Mutations in a minibinder designed against a bacterial hydrogenase maturation protease

Target, hydrogenase maturation protease: MEPVLVLGIGNILLQDEGVGVRVVERLQQMRLPPGVQTLDGGTSGADLIDAIADRAKVIVIDATDGDGEPGTVYRFTVGDLVRRVSSIGSLHELGFLDSYLMSVQLSCAPREVVFLGIQPERIQFGLELSDKVSREVPKVIGLVLNEITSSG

Starting binder: GLTKEEKILIERYEKYERATEQAKDFIEIIKEISDPDDKEAKENIANLEKAIKQLRELMEKIEEALQ

This is the structural model for those sequences.
Amino acid sequence: MEPVLVLGIGNILLQDEGVGVRVVERLQQMRLPPGVQTLDGGTSGADLIDAIADRAKVIVIDATDGDGEPGTVYRFTVGDLVRRVSSIGSLHELGFLDSYLMSVQLSCAPREVVFLGIQPERIQFGLELSDKVSREVPKVIGLVLNEITSSG
Amino acid sequence: GLTKEEKILIERYEKYERATEQAKDFIEIIKEISDPDDKEAKENIANLEKAIKQLRELMEKIEEALQ
Repeated sequence: MEPVLVLGIGNILLQDEGVGVRVVERLQQMRLPPGVQTLDGGTSGADLIDAIADRAKVIVIDATDGDGEPGTVYRFTVGDLVRRVSSIGSLHELGFLDSYLMSVQLSCAPREVVFLGIQPERIQFGLELSDKVSREVPKVIGLVLNEITSSG
Repeated sequence: GLTKEEKILIERYEKYERATEQAKDFIEIIKEISDPDDKEAKENIANLEKAIKQLRELMEKIEEALQ
């Protein structure tokens, strides 16, 4: 098990809602530093506990409605998510929270969790990211790479 | 045995396969609950049908990569 997990969540059938999974698909085509695992978590919420258990760091990538312009990237923690659940969290991030809280109860929680959320432009049936969100994917990849090497 | 890269591709293929089945299920539900002339329902079905075609093409590329 690698100490760092990069976890993409979201539904690829709903355009920008799949951006987290799309970023992970791109990362899987790249050479990443040693000690890093990527995972397409889809919409699996509470089924993620085995994937996150005992990790040094989990980087979660998802579509996040933070009221910014489409393509805006937010960086936040589990604590931020709990404090802002009515204004920032997605259903996928709330499902992740269930796995995280169970991992705390089981004494296997990851040492650090960071969310990189992308403001969606369009959530409709379809596989394509909107133009604005698609243009931000290279920046998101850069932010993921920075998080891989940073300590919280 | 399978390489790490082959396992990733197989998992992705399976994810696309499940997404294809989910899209087909959405189409059937939309047809069942919507009036035939509902413009939003027609657009959603068309978008889902396009997604199914795209997923099939992606799965074909994975099959080629695994050969």

All structures and binding effects described here, however plausible, are computed predictions and have not been measured.

Mutant R12Q+Y16I changes the binder's first helix, where Arg12 lies against target Glu25 and hydrogen-bonds to Gln28, while Tyr16 rests on target Ile12 and hydrogen-bonds to Glu25. Checked in silico, it looks like a large downgrade. Neither new residue keeps a steady contact, and binder Ile8 and Ala19 lose target Gln28 and Leu13, respectively. The shorter side chains probably cannot reach the polar partners, though their separate effects are unknown.

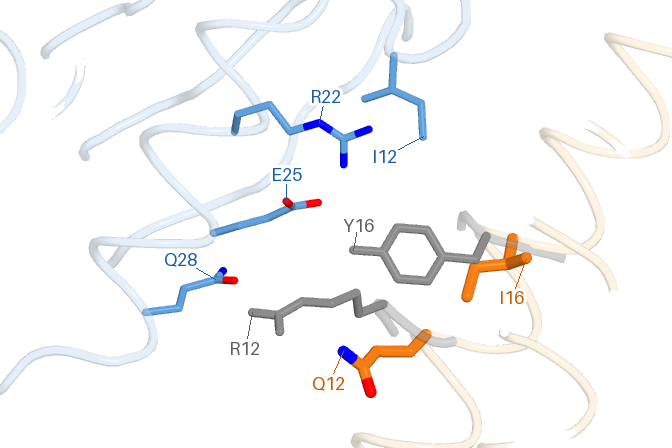
R12Q+Y16I near target Ile12, Arg22, Glu25 and Gln28, with old side chains in gray, new ones in orange and target residues in blue. The close-ups each come from a single predicted structure, whose polar contacts are dashed; the text follows the consensus of the predictions, so the two can differ.

F26P+I30T replaces Phe26, which sits against target Leu13 and Phe125, and Ile30, which grazes Phe125. Provided these mutations are present, the binder's hold is predicted to loosen greatly. Pro26 retains only Phe125, Thr30 has no stable partner, and binder Gln22 loses Leu13. Reduced hydrophobic cover and a proline within the first helix could both contribute.

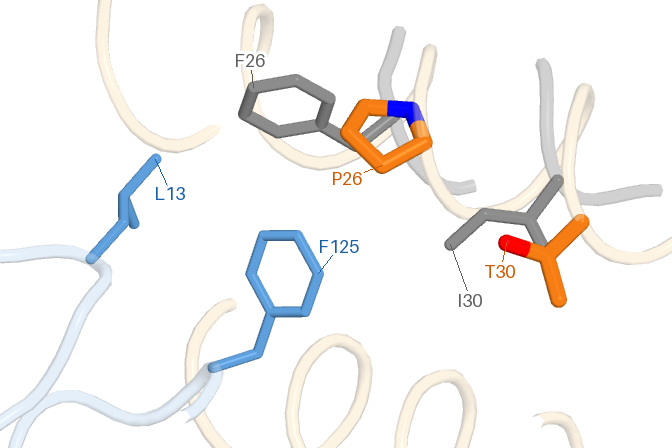
F26P+I30T beside target Leu13 and Phe125.

Y16R+L48F alters Tyr16, the partner of target Ile12 and Glu25, and second-helix Leu48, which touches target Phe125. Relative to the parent sequence (the best design so far), it is predicted to bind far worse. No reliable bound arrangement emerges, so neither new side chain can be assigned contacts or blame.

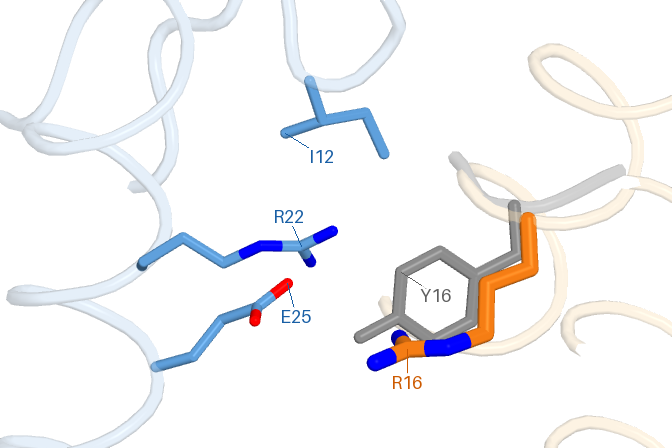
Y16R near target Ile12, Arg22 and Glu25.

K15A shortens first-helix Lys15, which lies along target Asp40 and hydrogen-bonds to its backbone. In this mutant, predicted target binding is enhanced. Ala15 only brushes Asp40, so the contacts do not explain the gain; alanine may help by favoring the helix or by sparing a flexible lysine from being immobilized. K15A enters the parent sequence.

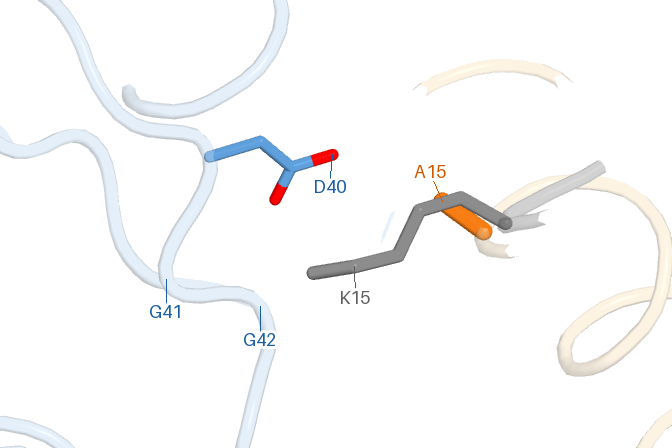
K15A beside target Asp40, Gly41 and Gly42.

K4R+L48G changes Lys4, which has no consistent target contact, and Leu48, which lies against target Phe125. The computed effect on binding is unfavorable. Arg4 hydrogen-bonds to the backbone of target Val36, but Gly48 scarcely reaches Phe125, whose ring gains binder Ala23 as a neighbor and loses Asn44. Removing a hydrophobic side chain and placing glycine in a helix may outweigh the new bond.

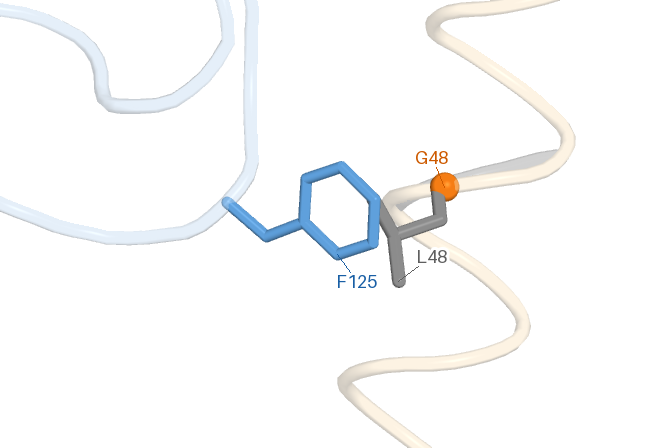
L48G beside target Phe125.

Y16A+Q54M removes the tyrosine that meets target Ile12 and Glu25, and replaces second-helix Gln54, which touches target Leu127 and hydrogen-bonds to Glu128. When modelled, the pair looks like a downgrade. Ala16 makes no lasting contact, and Met54 keeps Leu127 without the bond to Glu128. Lost hydrogen bonding on either helix could be responsible, as could loss of the aromatic ring.

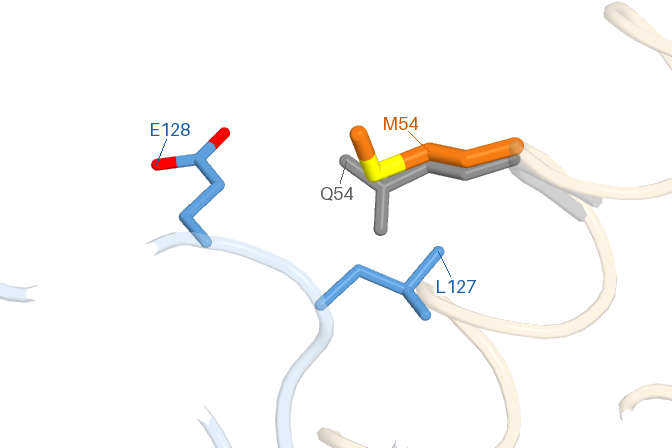
Q54M beside target Leu127 and Glu128.

E11H+Q22D changes first-helix Glu11, which skims target Leu39, and Gln22, which rests on target Leu13. With both mutations present, the binder's hold is expected to tighten. His11 settles against Leu39 and hydrogen-bonds to the Asp40 backbone, while Asp22 makes only marginal contact with Leu13. Histidine plausibly suits this strand by offering a flat ring and a hydrogen bond without placing negative charge near Asp40, but its contribution is not isolated. Both mutations join K15A in the parent sequence.

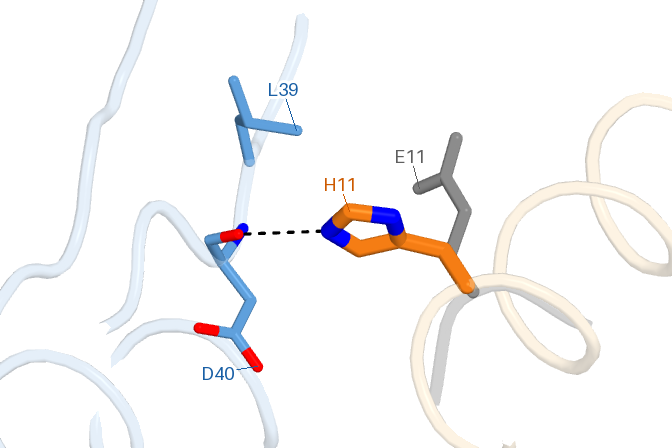
E11H beside target Leu39 and Asp40.

N44D puts a charge on second-helix Asn44, a neighbor of target Phe125. Compared with the parent sequence, it is predicted to bind about the same. Asp44 still touches the ring, suggesting that the similar shape matters more here than charge. The parent keeps Asn44.

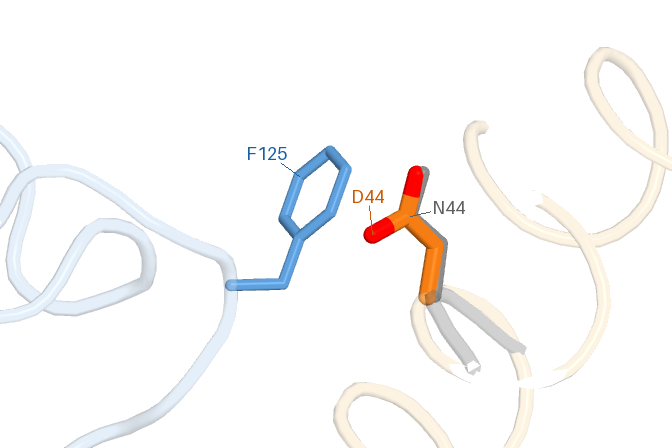
N44D beside target Phe125.

Y13H+F26Y changes binder Tyr13, which has no regular target partner, and Phe26, which covers target Leu13 and Phe125. Predicted binding is essentially preserved in this mutant. His13 remains disengaged and Tyr26 keeps both partners, presumably because the aromatic ring survives. Neither mutation is retained.

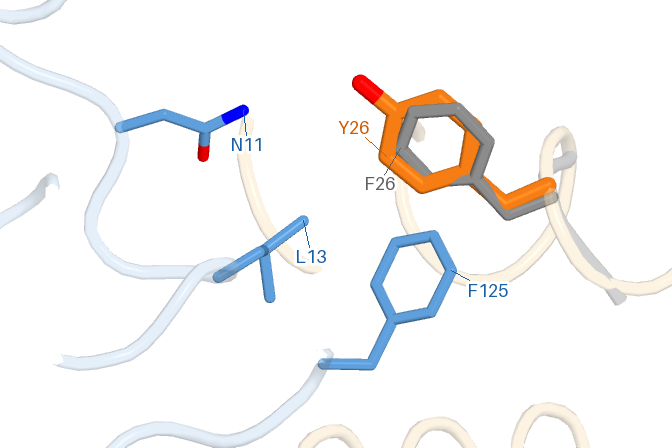
F26Y, from mutant Y13H+F26Y, near target Asn11, Leu13 and Phe125.

F26Y alone adds a hydroxyl to the ring facing target Leu13 and Phe125. The calculation shows no appreciable effect on binding. Tyr26 makes the same contacts, so the hydroxyl appears to be accommodated without benefit. Phe26 stays.

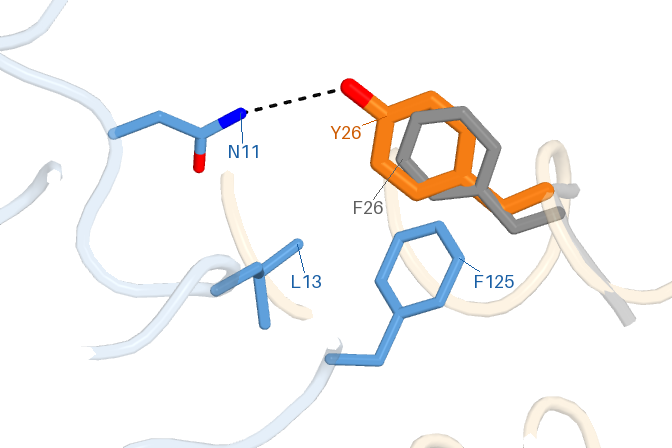
F26Y near target Asn11, Leu13 and Phe125.

E28A trims first-helix Glu28, which makes no persistent contact with the target. Checked in silico, it looks like a wash. Ala28 is equally uninvolved, consistent with a position outside the interface, and the parent sequence is unchanged.

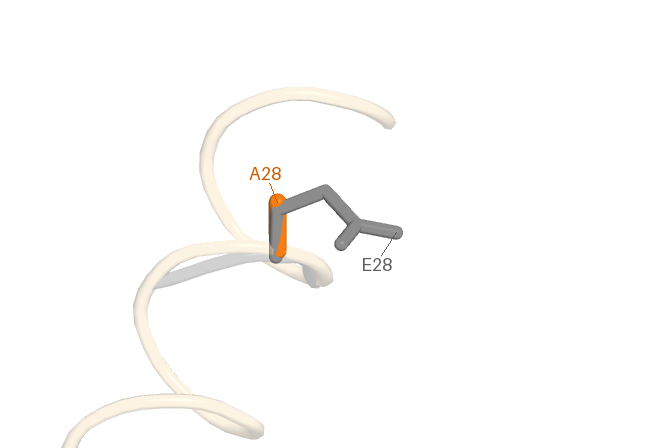
E28A, with no target residue close enough to be drawn.

K4L+A19E replaces Lys4, which in the current parent grazes target Val36, and Ala19, which nestles against target Ile12 and Leu13. With this pair in place, the predicted hold loosens sharply. Leu4 has no steady partner, and Glu19 keeps Ile12 but loses Leu13. A larger, charged residue against this hydrophobic loop is the likelier cause, although K4L cannot be excluded.

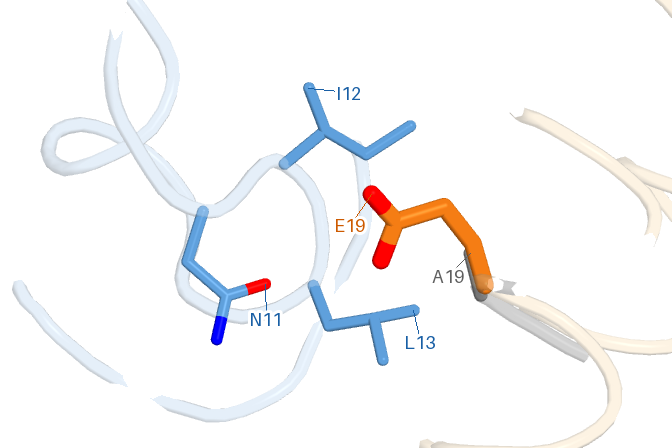
A19E near target Asn11, Ile12 and Leu13.

A19W+A51K enlarges an alanine on each helix: Ala19, against target Ile12 and Leu13, and Ala51, against target Leu127. Relative to the parent sequence, the mutant is expected to bind much worse. The model gives no trustworthy placement on the target. Either bulky residue could keep the helices from approaching the loops, but the cause remains uncertain.

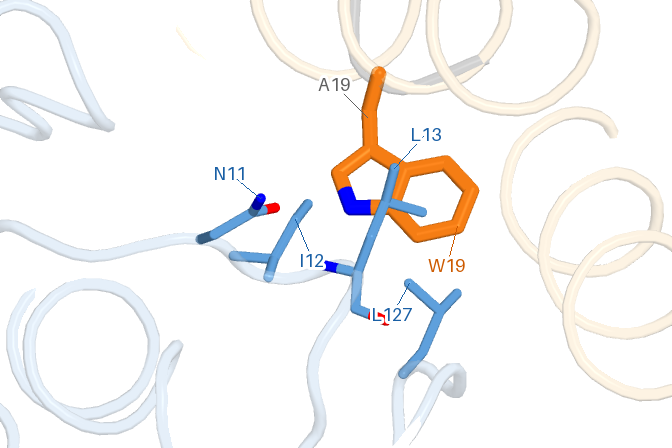
A19W laid onto the parent's pose, near target Asn11, Ile12, Leu13 and Leu127.

D22L+F26Y changes Asp22, at the edge of target Leu13, and Phe26, against Leu13 and Phe125. Modelled target binding is diminished. Leu22 now presses on Leu13 and Tyr26 hydrogen-bonds to target Asn11, but binder Ala19 loses Leu13. Because F26Y alone is neutral, D22L is implicated, at least in this combination; leucine may disturb how Leu13 sits against Ala19.

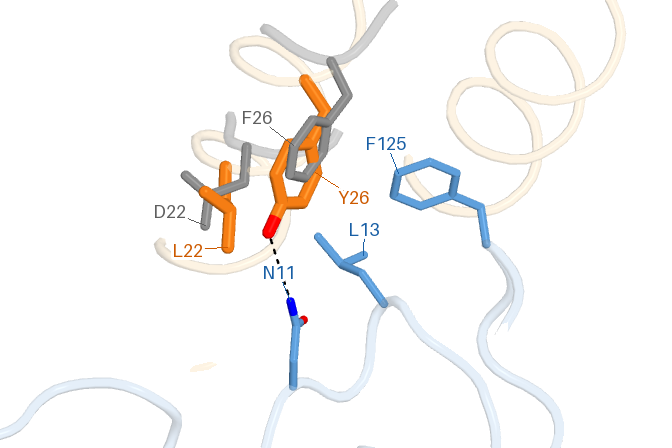
D22L+F26Y near target Asn11, Leu13 and Phe125.

L55A truncates second-helix Leu55, which lies against target Leu127. The predicted effect is strongly unfavorable. Ala55 hardly reaches Leu127, the binder shifts on the target, and Gln54 also loses Leu127. This single mutation suggests that the leucine's hydrophobic bulk helps seat the second helix.

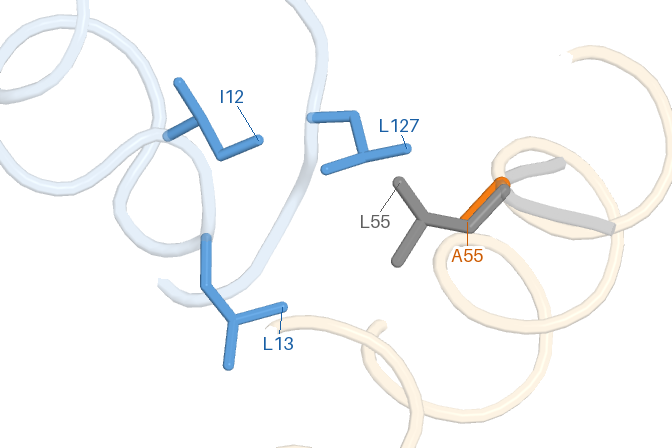
L55A near target Ile12, Leu13 and Leu127.

R12F replaces Arg12, which in the current parent hydrogen-bonds to target Gln28. On computation, it looks like a major downgrade. Phe12 touches target Glu25, Gln28 and Asp40, but its side chain cannot form that bond. A nonpolar ring probably suits this polar, acidic patch poorly, however broadly it makes contact.

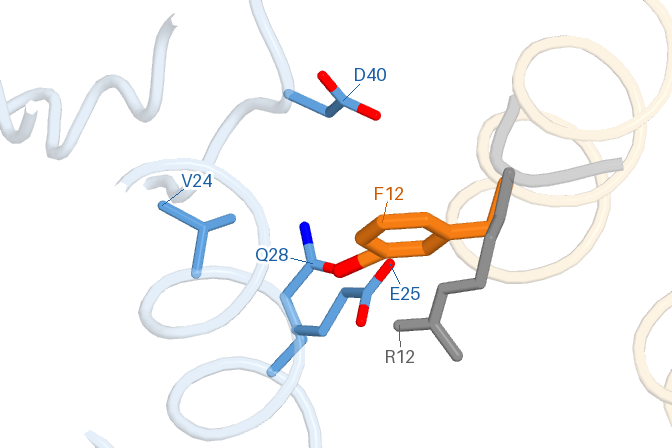
R12F near target Val24, Glu25, Gln28 and Asp40.

A15V+L55V places valine at Ala15, which brushes target Asp40, and at Leu55, the partner of target Leu127. Provided both are present, the binder's hold is predicted to weaken greatly. Val15 and His11 gain packing against Asp40, and Val55 still meets Leu127, but Gln54 loses its hydrogen bond to target Glu128. Shortening residue 55 may again be costly, and valine's poor helix propensity could matter at either site.

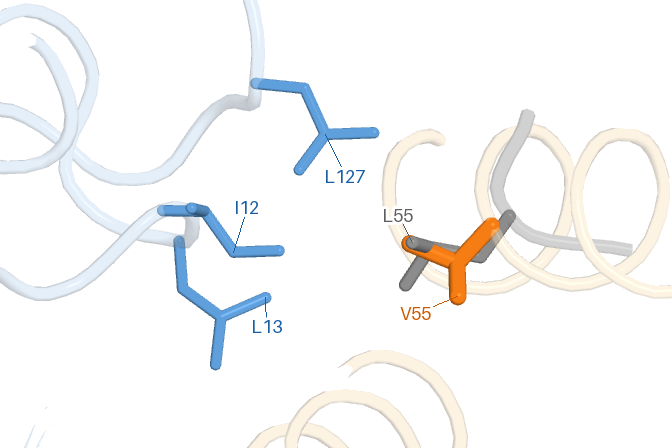
L55V near target Ile12, Leu13 and Leu127.

L48M exchanges Leu48, against target Phe125, for a more flexible hydrophobic residue. Compared with the parent sequence, it is predicted to bind worse. Met48 still touches Phe125, so the contacts offer no clear explanation; leucine's branched shape may simply fit better.

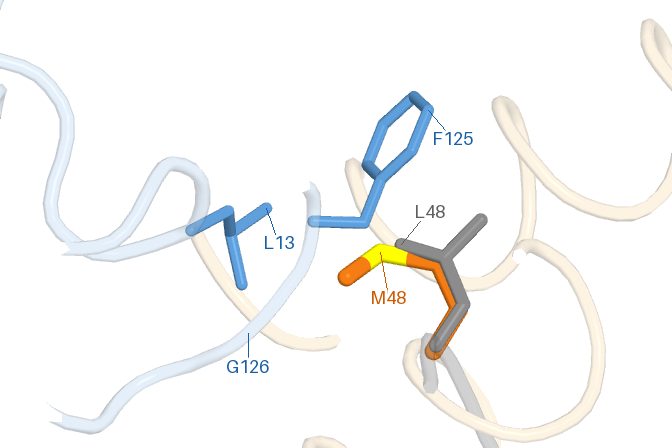
L48M near target Leu13, Phe125 and Gly126.

K50R+Q54M changes Lys50, now only loosely touching target Glu128, and Gln54, which meets Leu127 and hydrogen-bonds to Glu128. In this mutant, computed binding is diminished. Arg50 finds no stable partner, while Met54 lies against Leu127 and Glu128 without the hydrogen bond. Both mutants containing Q54M lose this bond and fare worse, which suggests that it matters, though neither isolates it.

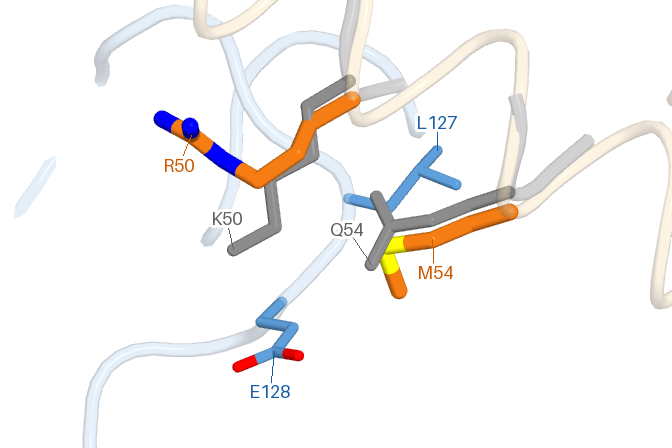
K50R+Q54M beside target Leu127 and Glu128.

The best design overall is E11H+K15A+Q22D, which has a confidently modelled interface and is predicted to bind better than the starting binder.

Final binder: GLTKEEKILIHRYEAYERATEDAKDFIEIIKEISDPDDKEAKENIANLEKAIKQLRELMEKIEEALQ

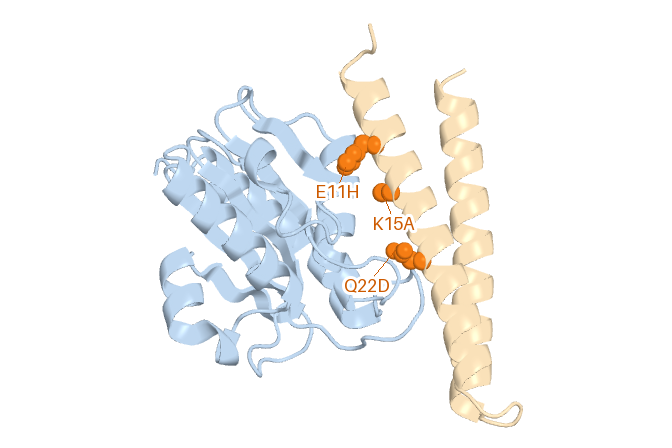
The final complex, with the target in pale blue, the binder in pale orange and side chains that differ from the start as orange spheres.

The predictions favor a binder that fits closely around the target's hydrophobic loop residues Ile12, Leu13, Phe125 and Leu127. On the binder, this means leucine at 55 against Leu127, leucine at 48 against Phe125, and phenylalanine or tyrosine at 26 across Leu13 and Phe125. Small residues appear preferable at 19 and 51, although the evidence comes from paired mutations. Binder Ile8, Ala23, Asn44 and Asn47 add further contacts; position 44 also accepts aspartate, and 13 and 28 tolerate the changes tried.

Around this center, the predictions favor side chains that can hydrogen-bond: binder Arg12 to target Gln28, Tyr16 to Glu25, Gln54 to Glu128, and His11 to the Asp40 backbone. Alanine is preferred to lysine at 15, and His11 is supported together with Asp22. They disfavor shortening Leu55, replacing Leu48, putting a nonpolar ring at 12 or leucine at 22, and probably also introducing bulk or charge at the close-fitting alanines or proline or glycine within the helices. Added contacts alone are a poor guide, since several mutants gain them while predicted binding falls.